# Mutating a minibinder against an anti-sigma factor antagonist

The target is an anti-sigma factor antagonist from a Phycisphaerae bacterium, or possibly one domain of it: MAETRSPLTVTNHKDIAVVEFRESKILDELNILQIQQSLNELITSRDRCKILLDFANVEHLTSAALGMLINVNNSIRSQNGQLRLASIRPQLLEVFTITKLNKLFRILPTREEALASFE

The starting binder has 68 residues: QLFEIFFDVMMALLQNGYVELFREVFKEFQKRFGLDDDFLDFVENIDDPEELEKFLRKLRKKFRKKYQ

Backbone model:
Amino acid sequence: MAETRSPLTVTNHKDIAVVEFRESKILDELNILQIQQSLNELITSRDRCKILLDFANVEHLTSAALGMLINVNNSIRSQNGQLRLASIRPQLLEVFTITKLNKLFRILPTREEALASFE
Amino acid sequence: QLFEIFFDVMMALLQNGYVELFREVFKEFQKRFGLDDDFLDFVENIDDPEELEKFLRKLRKKFRKKYQ
């Protein structure tokens, strides 16, 4: 029954969808596809969506997960939405910096700072 | 393997139309792995993402042979 459980916990802060990841390790293709599908549903259910991805629970990411985030960012931008990434652990943040993804994503140190950054 | 991370990111950027950011990432990749400036010059003169993807697939194969 794991396939029927949402990989995300979504709460609202005003018009911002605050997304937490249920799994601490975002490694395998099935998990990544389920996350992407859940995010796409959230994105299409909102007009000019405001999405905050809170990585506080995330200990590990694969390069495939980075690709998924790039796809999600493109989907959000195509509908004039906004995406923020928050609470990325230092060892994971290095991968974003090395690959220049810090130029693509708006990354904030904390959930609170990310919430304040939405326009 | 670090080069695999770079190739996955670069491919995803091209597939989503981020050609300019792809070029910035390729420049960082070139510096870290010591590629000739001719590779960067080639990448900067091709605008078609499909052509760039084809080039990346070939380069990835060479890296997999070198760093296996």

The mostly helical site on the target includes hydrophobic Leu66, Ile70, Val95, Ile98, Leu101 and Leu104, polar Ser63, Asn71, Asn74 and Thr99, and positively charged Arg77, Lys100 and Lys103. The binder meets it with its first two helices and the loop between them.

All structures and effects on binding here are computed rather than measured. Each mutant changes three binder residues in the best design so far, the incumbent, so no single mutation can take the credit or blame.

## A12Q, N16M and V25N

What do A12Q, N16M and V25N do to binding?

Result: Predicted binding becomes much weaker. The binder's Asn16 hydrogen-bonds to the target's Asn71 and Asn74, while methionine only rests against them. Binder positions 12, 13 and 16 all lose contact with the target's Ile70. Asn25 trades valine's contact with target Lys100 for a hydrogen bond to the Thr99 backbone, apparently too little compensation.

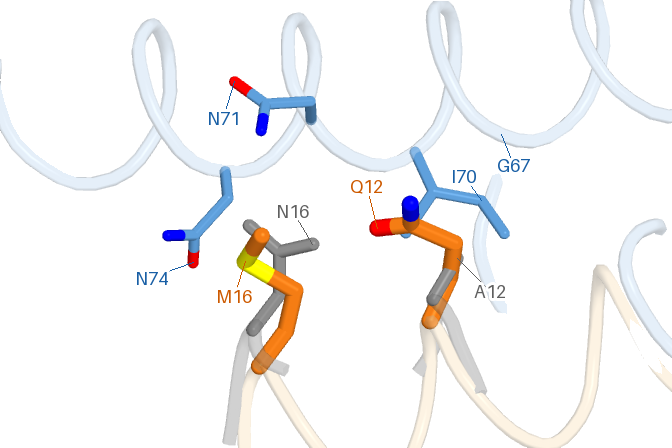
N16M and A12Q near the target's Gly67, Ile70, Asn71 and Asn74, with old side chains gray, new ones orange and target residues blue. Each close-up shows one of several predicted models, with close polar atoms joined by dashes; the text counts only contacts that most of the models share.

## I5T, F29M and Q30S

Do I5T, F29M and Q30S reduce binding?

Result: No, they are predicted to increase it, and this mutant becomes the incumbent. In helix 1, Thr5 keeps isoleucine's contact with the target's Ser63 but lets go of Val95. A small polar side chain may suit the neighboring serine. Binder positions 29 and 30 make no lasting target contact before or after, so the contacts leave the gain largely unexplained.

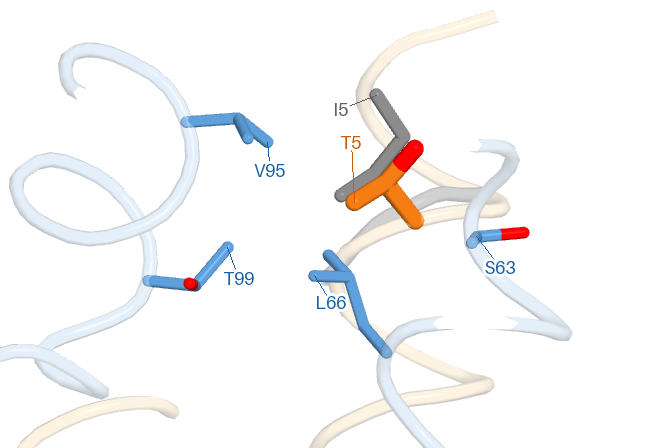
I5T beside the target's Ser63, Leu66, Val95 and Thr99.

## D8T, Y18E and F63M

Do D8T, Y18E and F63M lower affinity?

Result: No, they raise predicted affinity, and all three carry forward into the new incumbent. In the binder's loop, Glu18 gives up tyrosine's contact with target Ile70 and its hydrogen bond to Asn74. It stays against Leu104 and gains a salt bridge with Arg77, a plausible source of the improvement. Thr8 still touches the target's Ser63, without aspartate's hydrogen bond. The binder's own position 63, in helix 4, stays off the interface.

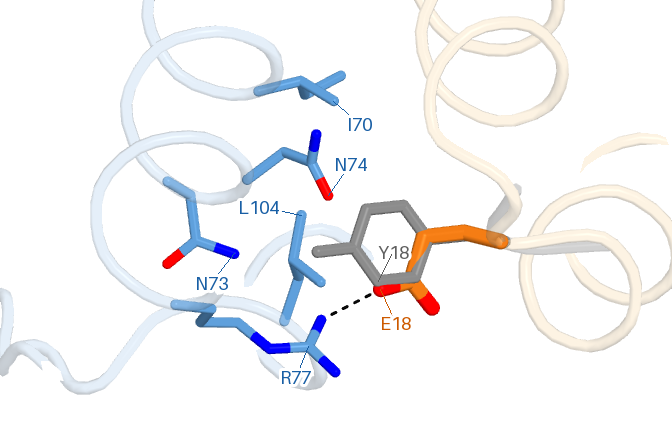
Y18E among the target's Ile70, Asn74, Arg77 and Leu104.

## L2F, V9M and A12N

Which way does affinity move with L2F, V9M and A12N?

Result: Sharply downward in the prediction, with no reliable bound arrangement. The incumbent's Leu2 only grazes target Ile98, but its Val9 nestles against Leu66, Thr99 and Leu101, and its Ala12 against Ile70. Larger side chains at these last two positions may keep helix 1 from seating.

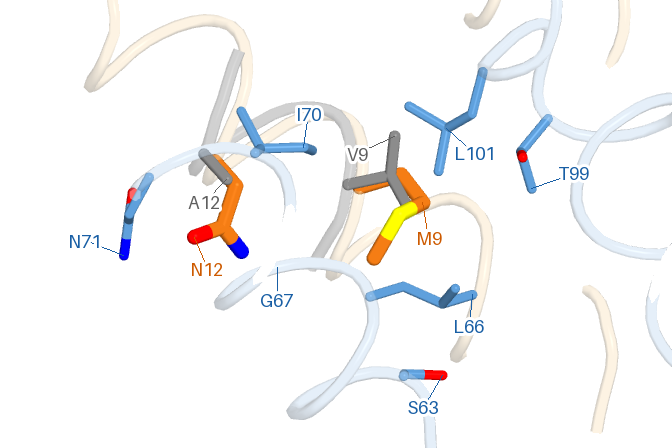
V9M and A12N with the target's Leu66, Gly67, Ile70, Thr99 and Leu101.

## E18Q, L21K and E28Q

Is the E18Q, L21K, E28Q mutant an upgrade or a downgrade?

Result: A large predicted downgrade. Glutamine resembles glutamate without the charge, and the salt bridges from binder positions 18 and 28 to target Arg77 and Lys100 disappear. Lys21 retains leucine's contact with target Leu104 but not Lys103, which also loses its bridge to the binder's Glu24. Removing negative charge and adding positive charge probably suits this basic surface poorly.

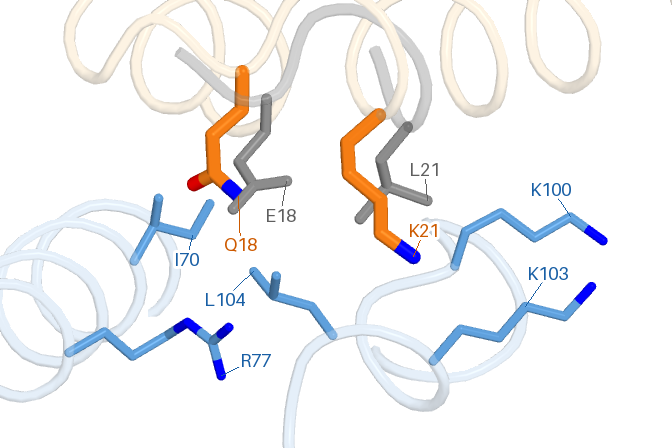
L21K and E18Q near the target's Arg77, Lys100, Lys103 and Leu104.

## T8N, N16W and V25H

How do T8N, N16W and V25H affect binding?

Result: Modelled binding becomes far weaker, and the binder cannot be placed with confidence. Tryptophan is much bulkier than Asn16 and is unlikely to reproduce its hydrogen bonds to target Asn71 and Asn74. The other mutations alter side chains that lay against the target's Ser63 and Lys100, and may contribute too.

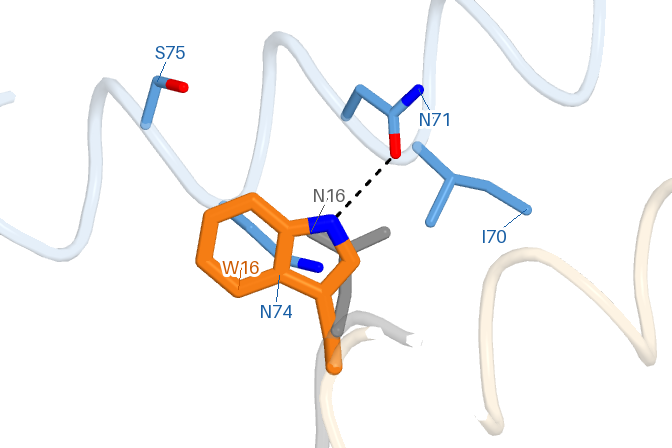
N16W beside the target's Ile70, Asn71, Asn74 and Ser75.

## F6W, A12V and E28L

Do F6W, A12V and E28L weaken binding?

Result: Yes, the prediction falls steeply. Trp6 swaps phenylalanine's packing against target Ile98 for a hydrogen bond to its backbone and contact with Thr99. Val12 touches target Gly67 as well as Ile70, which could mean crowding. Leu28 cannot keep the salt bridge to the target's Lys100, and the binder's Arg32 slips off Ile98.

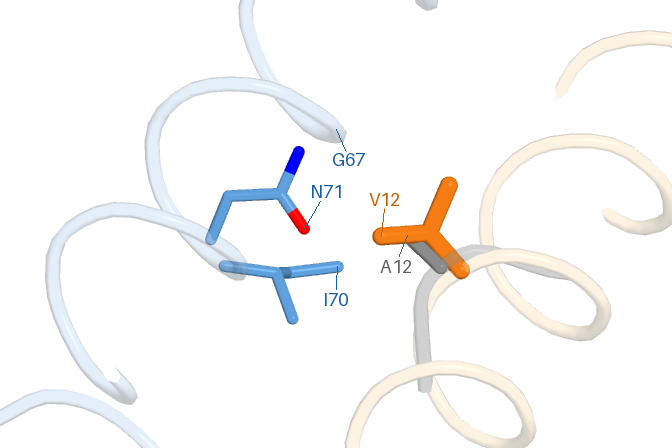
A12V next to the target's Gly67, Ile70 and Asn71.

## L2V, L21S and R32Y

Do L2V, L21S and R32Y cost affinity?

Result: Yes, predicted affinity drops substantially. The binder's Leu21 lies against target Lys103 and Leu104, whereas serine, probably too short, only brushes Leu104. Neither Val2 nor Tyr32 holds on to the target's Ile98. Neighboring contacts go too, including the bridge from binder Glu24 to target Lys103.

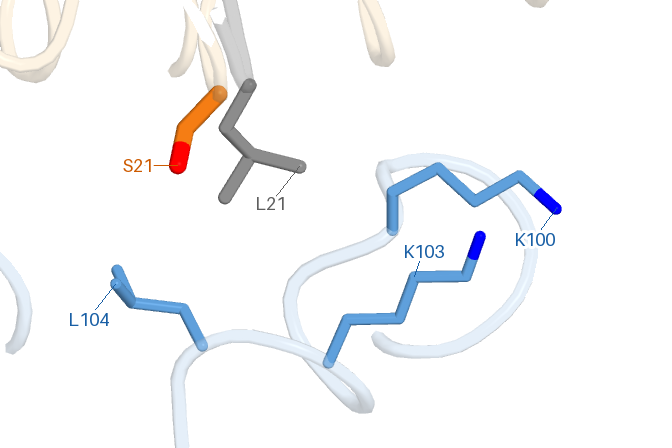
L21S with the target's Lys100, Lys103 and Leu104.

## F6Y, L21F and E28R

Where do F6Y, L21F and E28R take affinity?

Result: Downward, by prediction. Tyr6 keeps its contact with target Ile98 and adds a hydrogen bond to its backbone, while Phe21 extends leucine's reach to target Lys100. However, Arg28 puts a positive charge beside that lysine where there was a salt bridge, and the binder's Glu24 switches to it from Lys103. Repulsion may outweigh the additions, even with Arg28 hydrogen-bonded to the target's Thr97 backbone.

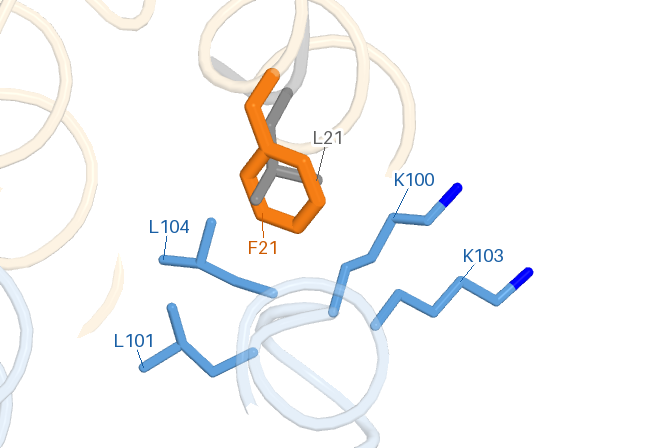
L21F among the target's Lys100, Leu101, Lys103 and Leu104.

## T8F, A12V and E28Q

Do T8F, A12V and E28Q make an upgrade or a downgrade?

Result: A major downgrade in computed binding. Phe8 spreads from target Ser63 onto Ala64, and Val12 again reaches Gly67, while the binder's Thr5 leaves Ser63. The added bulk may displace helix 1. Gln28 still touches the target's Lys100 but has no charge to pair with it.

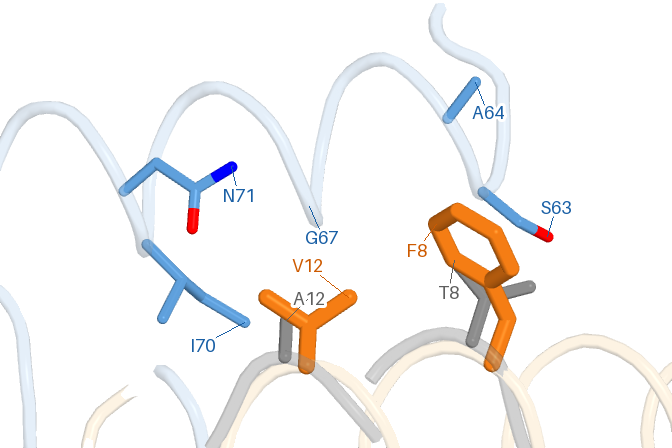
T8F and A12V along the target's Ser63, Ala64, Gly67 and Ile70.

## T5R, L13R and R32E

What happens to binding with T5R, L13R and R32E?

Result: It is predicted to become much weaker, and no convincing complex emerges. The incumbent's Thr5, Leu13 and Arg32 rest on target Ser63, Ile70 and Ile98, respectively. Arginine at 13 looks especially awkward, since it would bring a charge against a hydrophobic side chain.

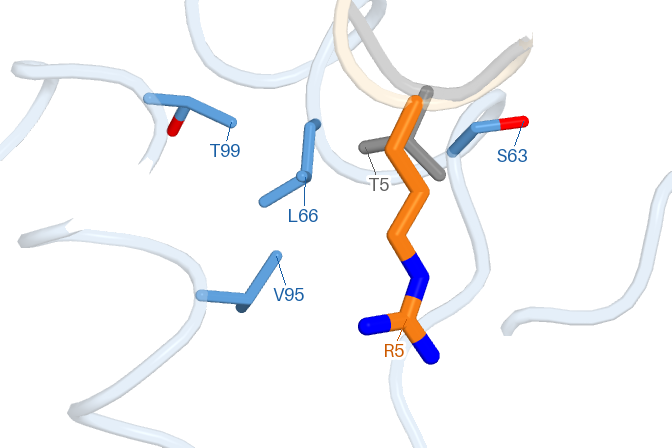
T5R laid onto the incumbent's pose, beside the target's Ser63, Leu66, Val95 and Thr99.

## F6L, K27E and E51K

Do F6L, K27E and E51K reduce binding?

Result: Yes, by a wide margin in the model. Leu6 keeps phenylalanine's contact with target Ile98 and adds Thr99, though the binder's Arg32 loses Ile98. Binder positions 27 and 51 have no steady contact with the target in either form. These small contact changes do not explain so large a drop.

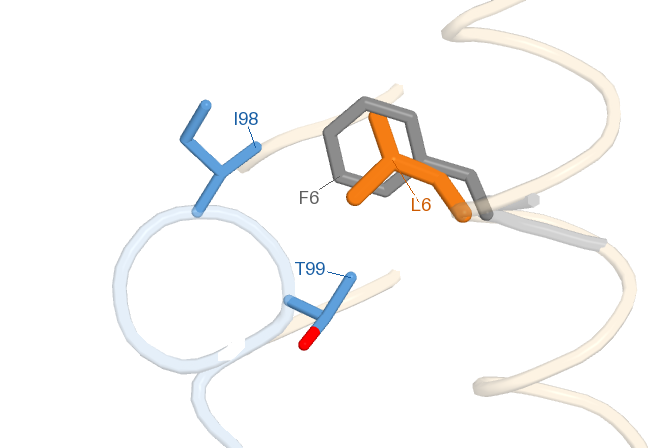
F6L next to the target's Ile98 and Thr99.

## L2I, V9A and N16D

Do L2I, V9A and N16D lower affinity?

Result: Yes, predicted affinity falls a long way, leaving no trustworthy docked structure. Binder position 2 is marginal to the interface, but alanine at 9 would underfill the space by target Leu66, Thr99 and Leu101. Asp16 keeps asparagine's shape while losing its ability to donate side-chain hydrogen bonds, which may matter beside the target's Asn71 and Asn74.

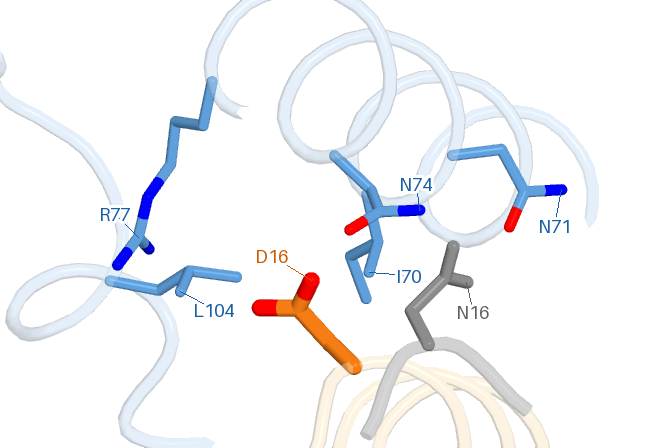
N16D near the target's Ile70, Asn71, Asn74 and Arg77.

## E18D, L21Y and E24R

In which direction do E18D, L21Y and E24R shift affinity?

Result: Predicted affinity moves down. The shorter Asp18 keeps the salt bridge to target Arg77 but no longer reaches Leu104. Tyr21 preserves leucine's contacts and adds hydrogen bonds to the target backbone at Lys100 and Leu104. Arg24 abandons the bridge to target Lys103, and the binder's Asn16 and Val25 lose some packing. Together, the losses seem to outweigh the new bonds.

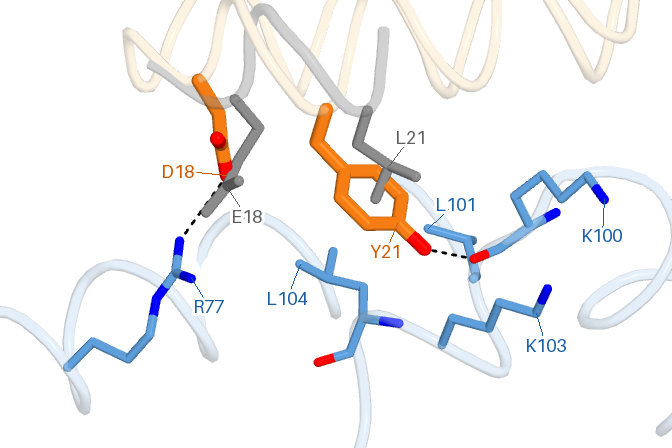
L21Y and E18D with the target's Arg77, Lys100, Lys103 and Leu104.

## N16E, V25R and R32N

Is the N16E, V25R, R32N mutant a step up or down?

Result: A big predicted step down, with no dependable binding geometry. Glu16 is longer than the asparagine that pairs with target Asn71 and Asn74, and charged. Arg25 would set a positive charge against the target's Lys100, where valine sat, and Asn32 may be too short to reach Ile98.

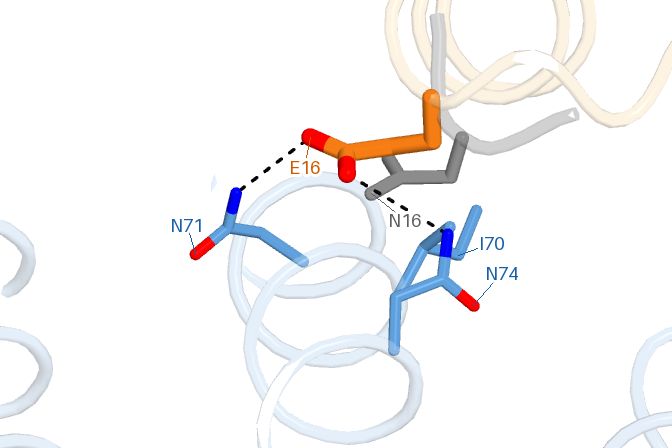
N16E beside the target's Ile70, Asn71 and Asn74.

## N16E, L21Y and R32L

What consequence do N16E, L21Y and R32L have for binding?

Result: Computed binding becomes far weaker. Glu16 hydrogen-bonds to target Asn71 but loses the bond to Asn74 and the contact with Ile70. Tyr21 touches the same target residues as leucine, while Leu32 loses arginine's hold on Ile98. Every replacement of the binder's Asn16 so far accompanies a large drop, suggesting that its length and amide chemistry both matter.

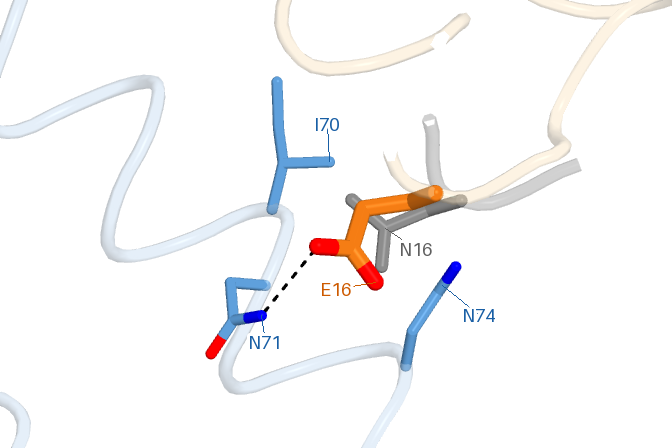
N16E with the target's Ile70, Asn71 and Asn74.

## F6Q, T8S and E28D

Do F6Q, T8S and E28D weaken binding?

Result: Yes, they are predicted to weaken it. Ser8 stays against target Ser63, and Asp28 keeps the salt bridge to Lys100, though not glutamate's packing against it. Gln6 only skims the target's Ile98, and the binder's Arg32 leaves it, so reduced cover of that hydrophobic side chain is a plausible cost.

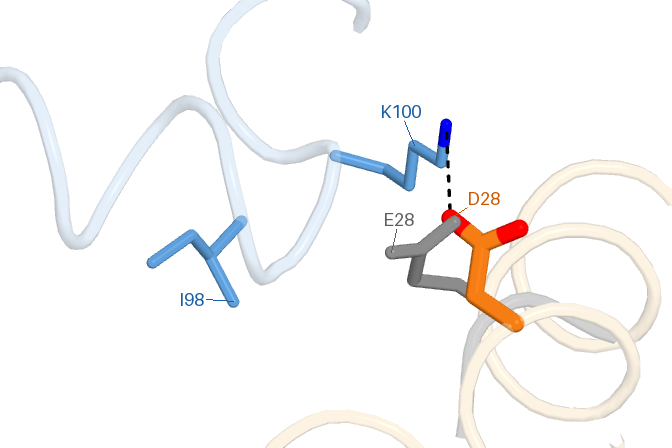
E28D near the target's Ile98 and Lys100.

## What the target wants

The best design is the third mutant, carrying I5T, D8T, Y18E, F29M, Q30S and F63M. Its predicted binding is far better than the starting design's, and its interface is modelled with confidence: QLFETFFTVMMALLQNGEVELFREVFKEMSKRFGLDDDFLDFVENIDDPEELEKFLRKLRKKMRKKYQ

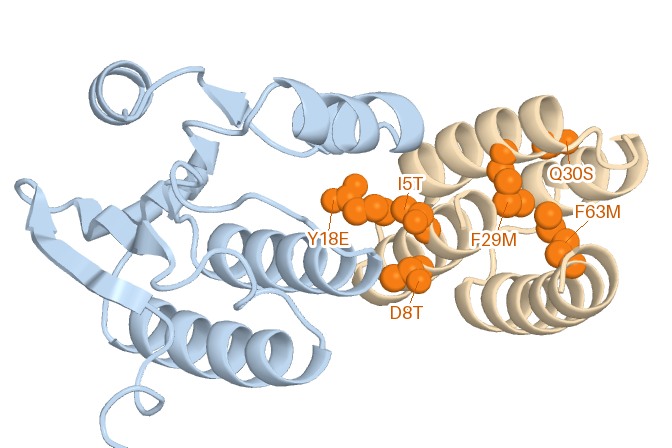
The final complex, with the target pale blue, the binder pale orange and side chains that differ from the start shown as orange spheres.

Because the mutations come in groups, these preferences are inferences. Along binder helix 1, the predictions favor small threonines at 5 and 8 beside target Ser63, and Phe6 against Ile98. They favor a close hydrophobic fit in the middle, with Val9 against the target's Leu66, Thr99 and Leu101, and Ala12 and Leu13 against Ile70. The binder's Asn16 supplies a neutral amide for hydrogen bonds to target Asn71 and Asn74.

In the loop and helix 2, the predictions favor glutamates at binder positions 18, 24 and 28, paired with target Arg77, Lys103 and Lys100, respectively. Among them, the binder's hydrophobic Leu21 lies against target Lys103 and Leu104, and its Val25 against Lys100, while its long Arg32 reaches Ile98.

They argue against enlarging Ala12, resizing Val9, replacing Asn16, neutralizing the glutamates or putting positive charge opposite the target's lysines. Extra hydrogen bonds to the target backbone are no guarantee of improvement either, since every mutant that gains one is predicted to bind less well.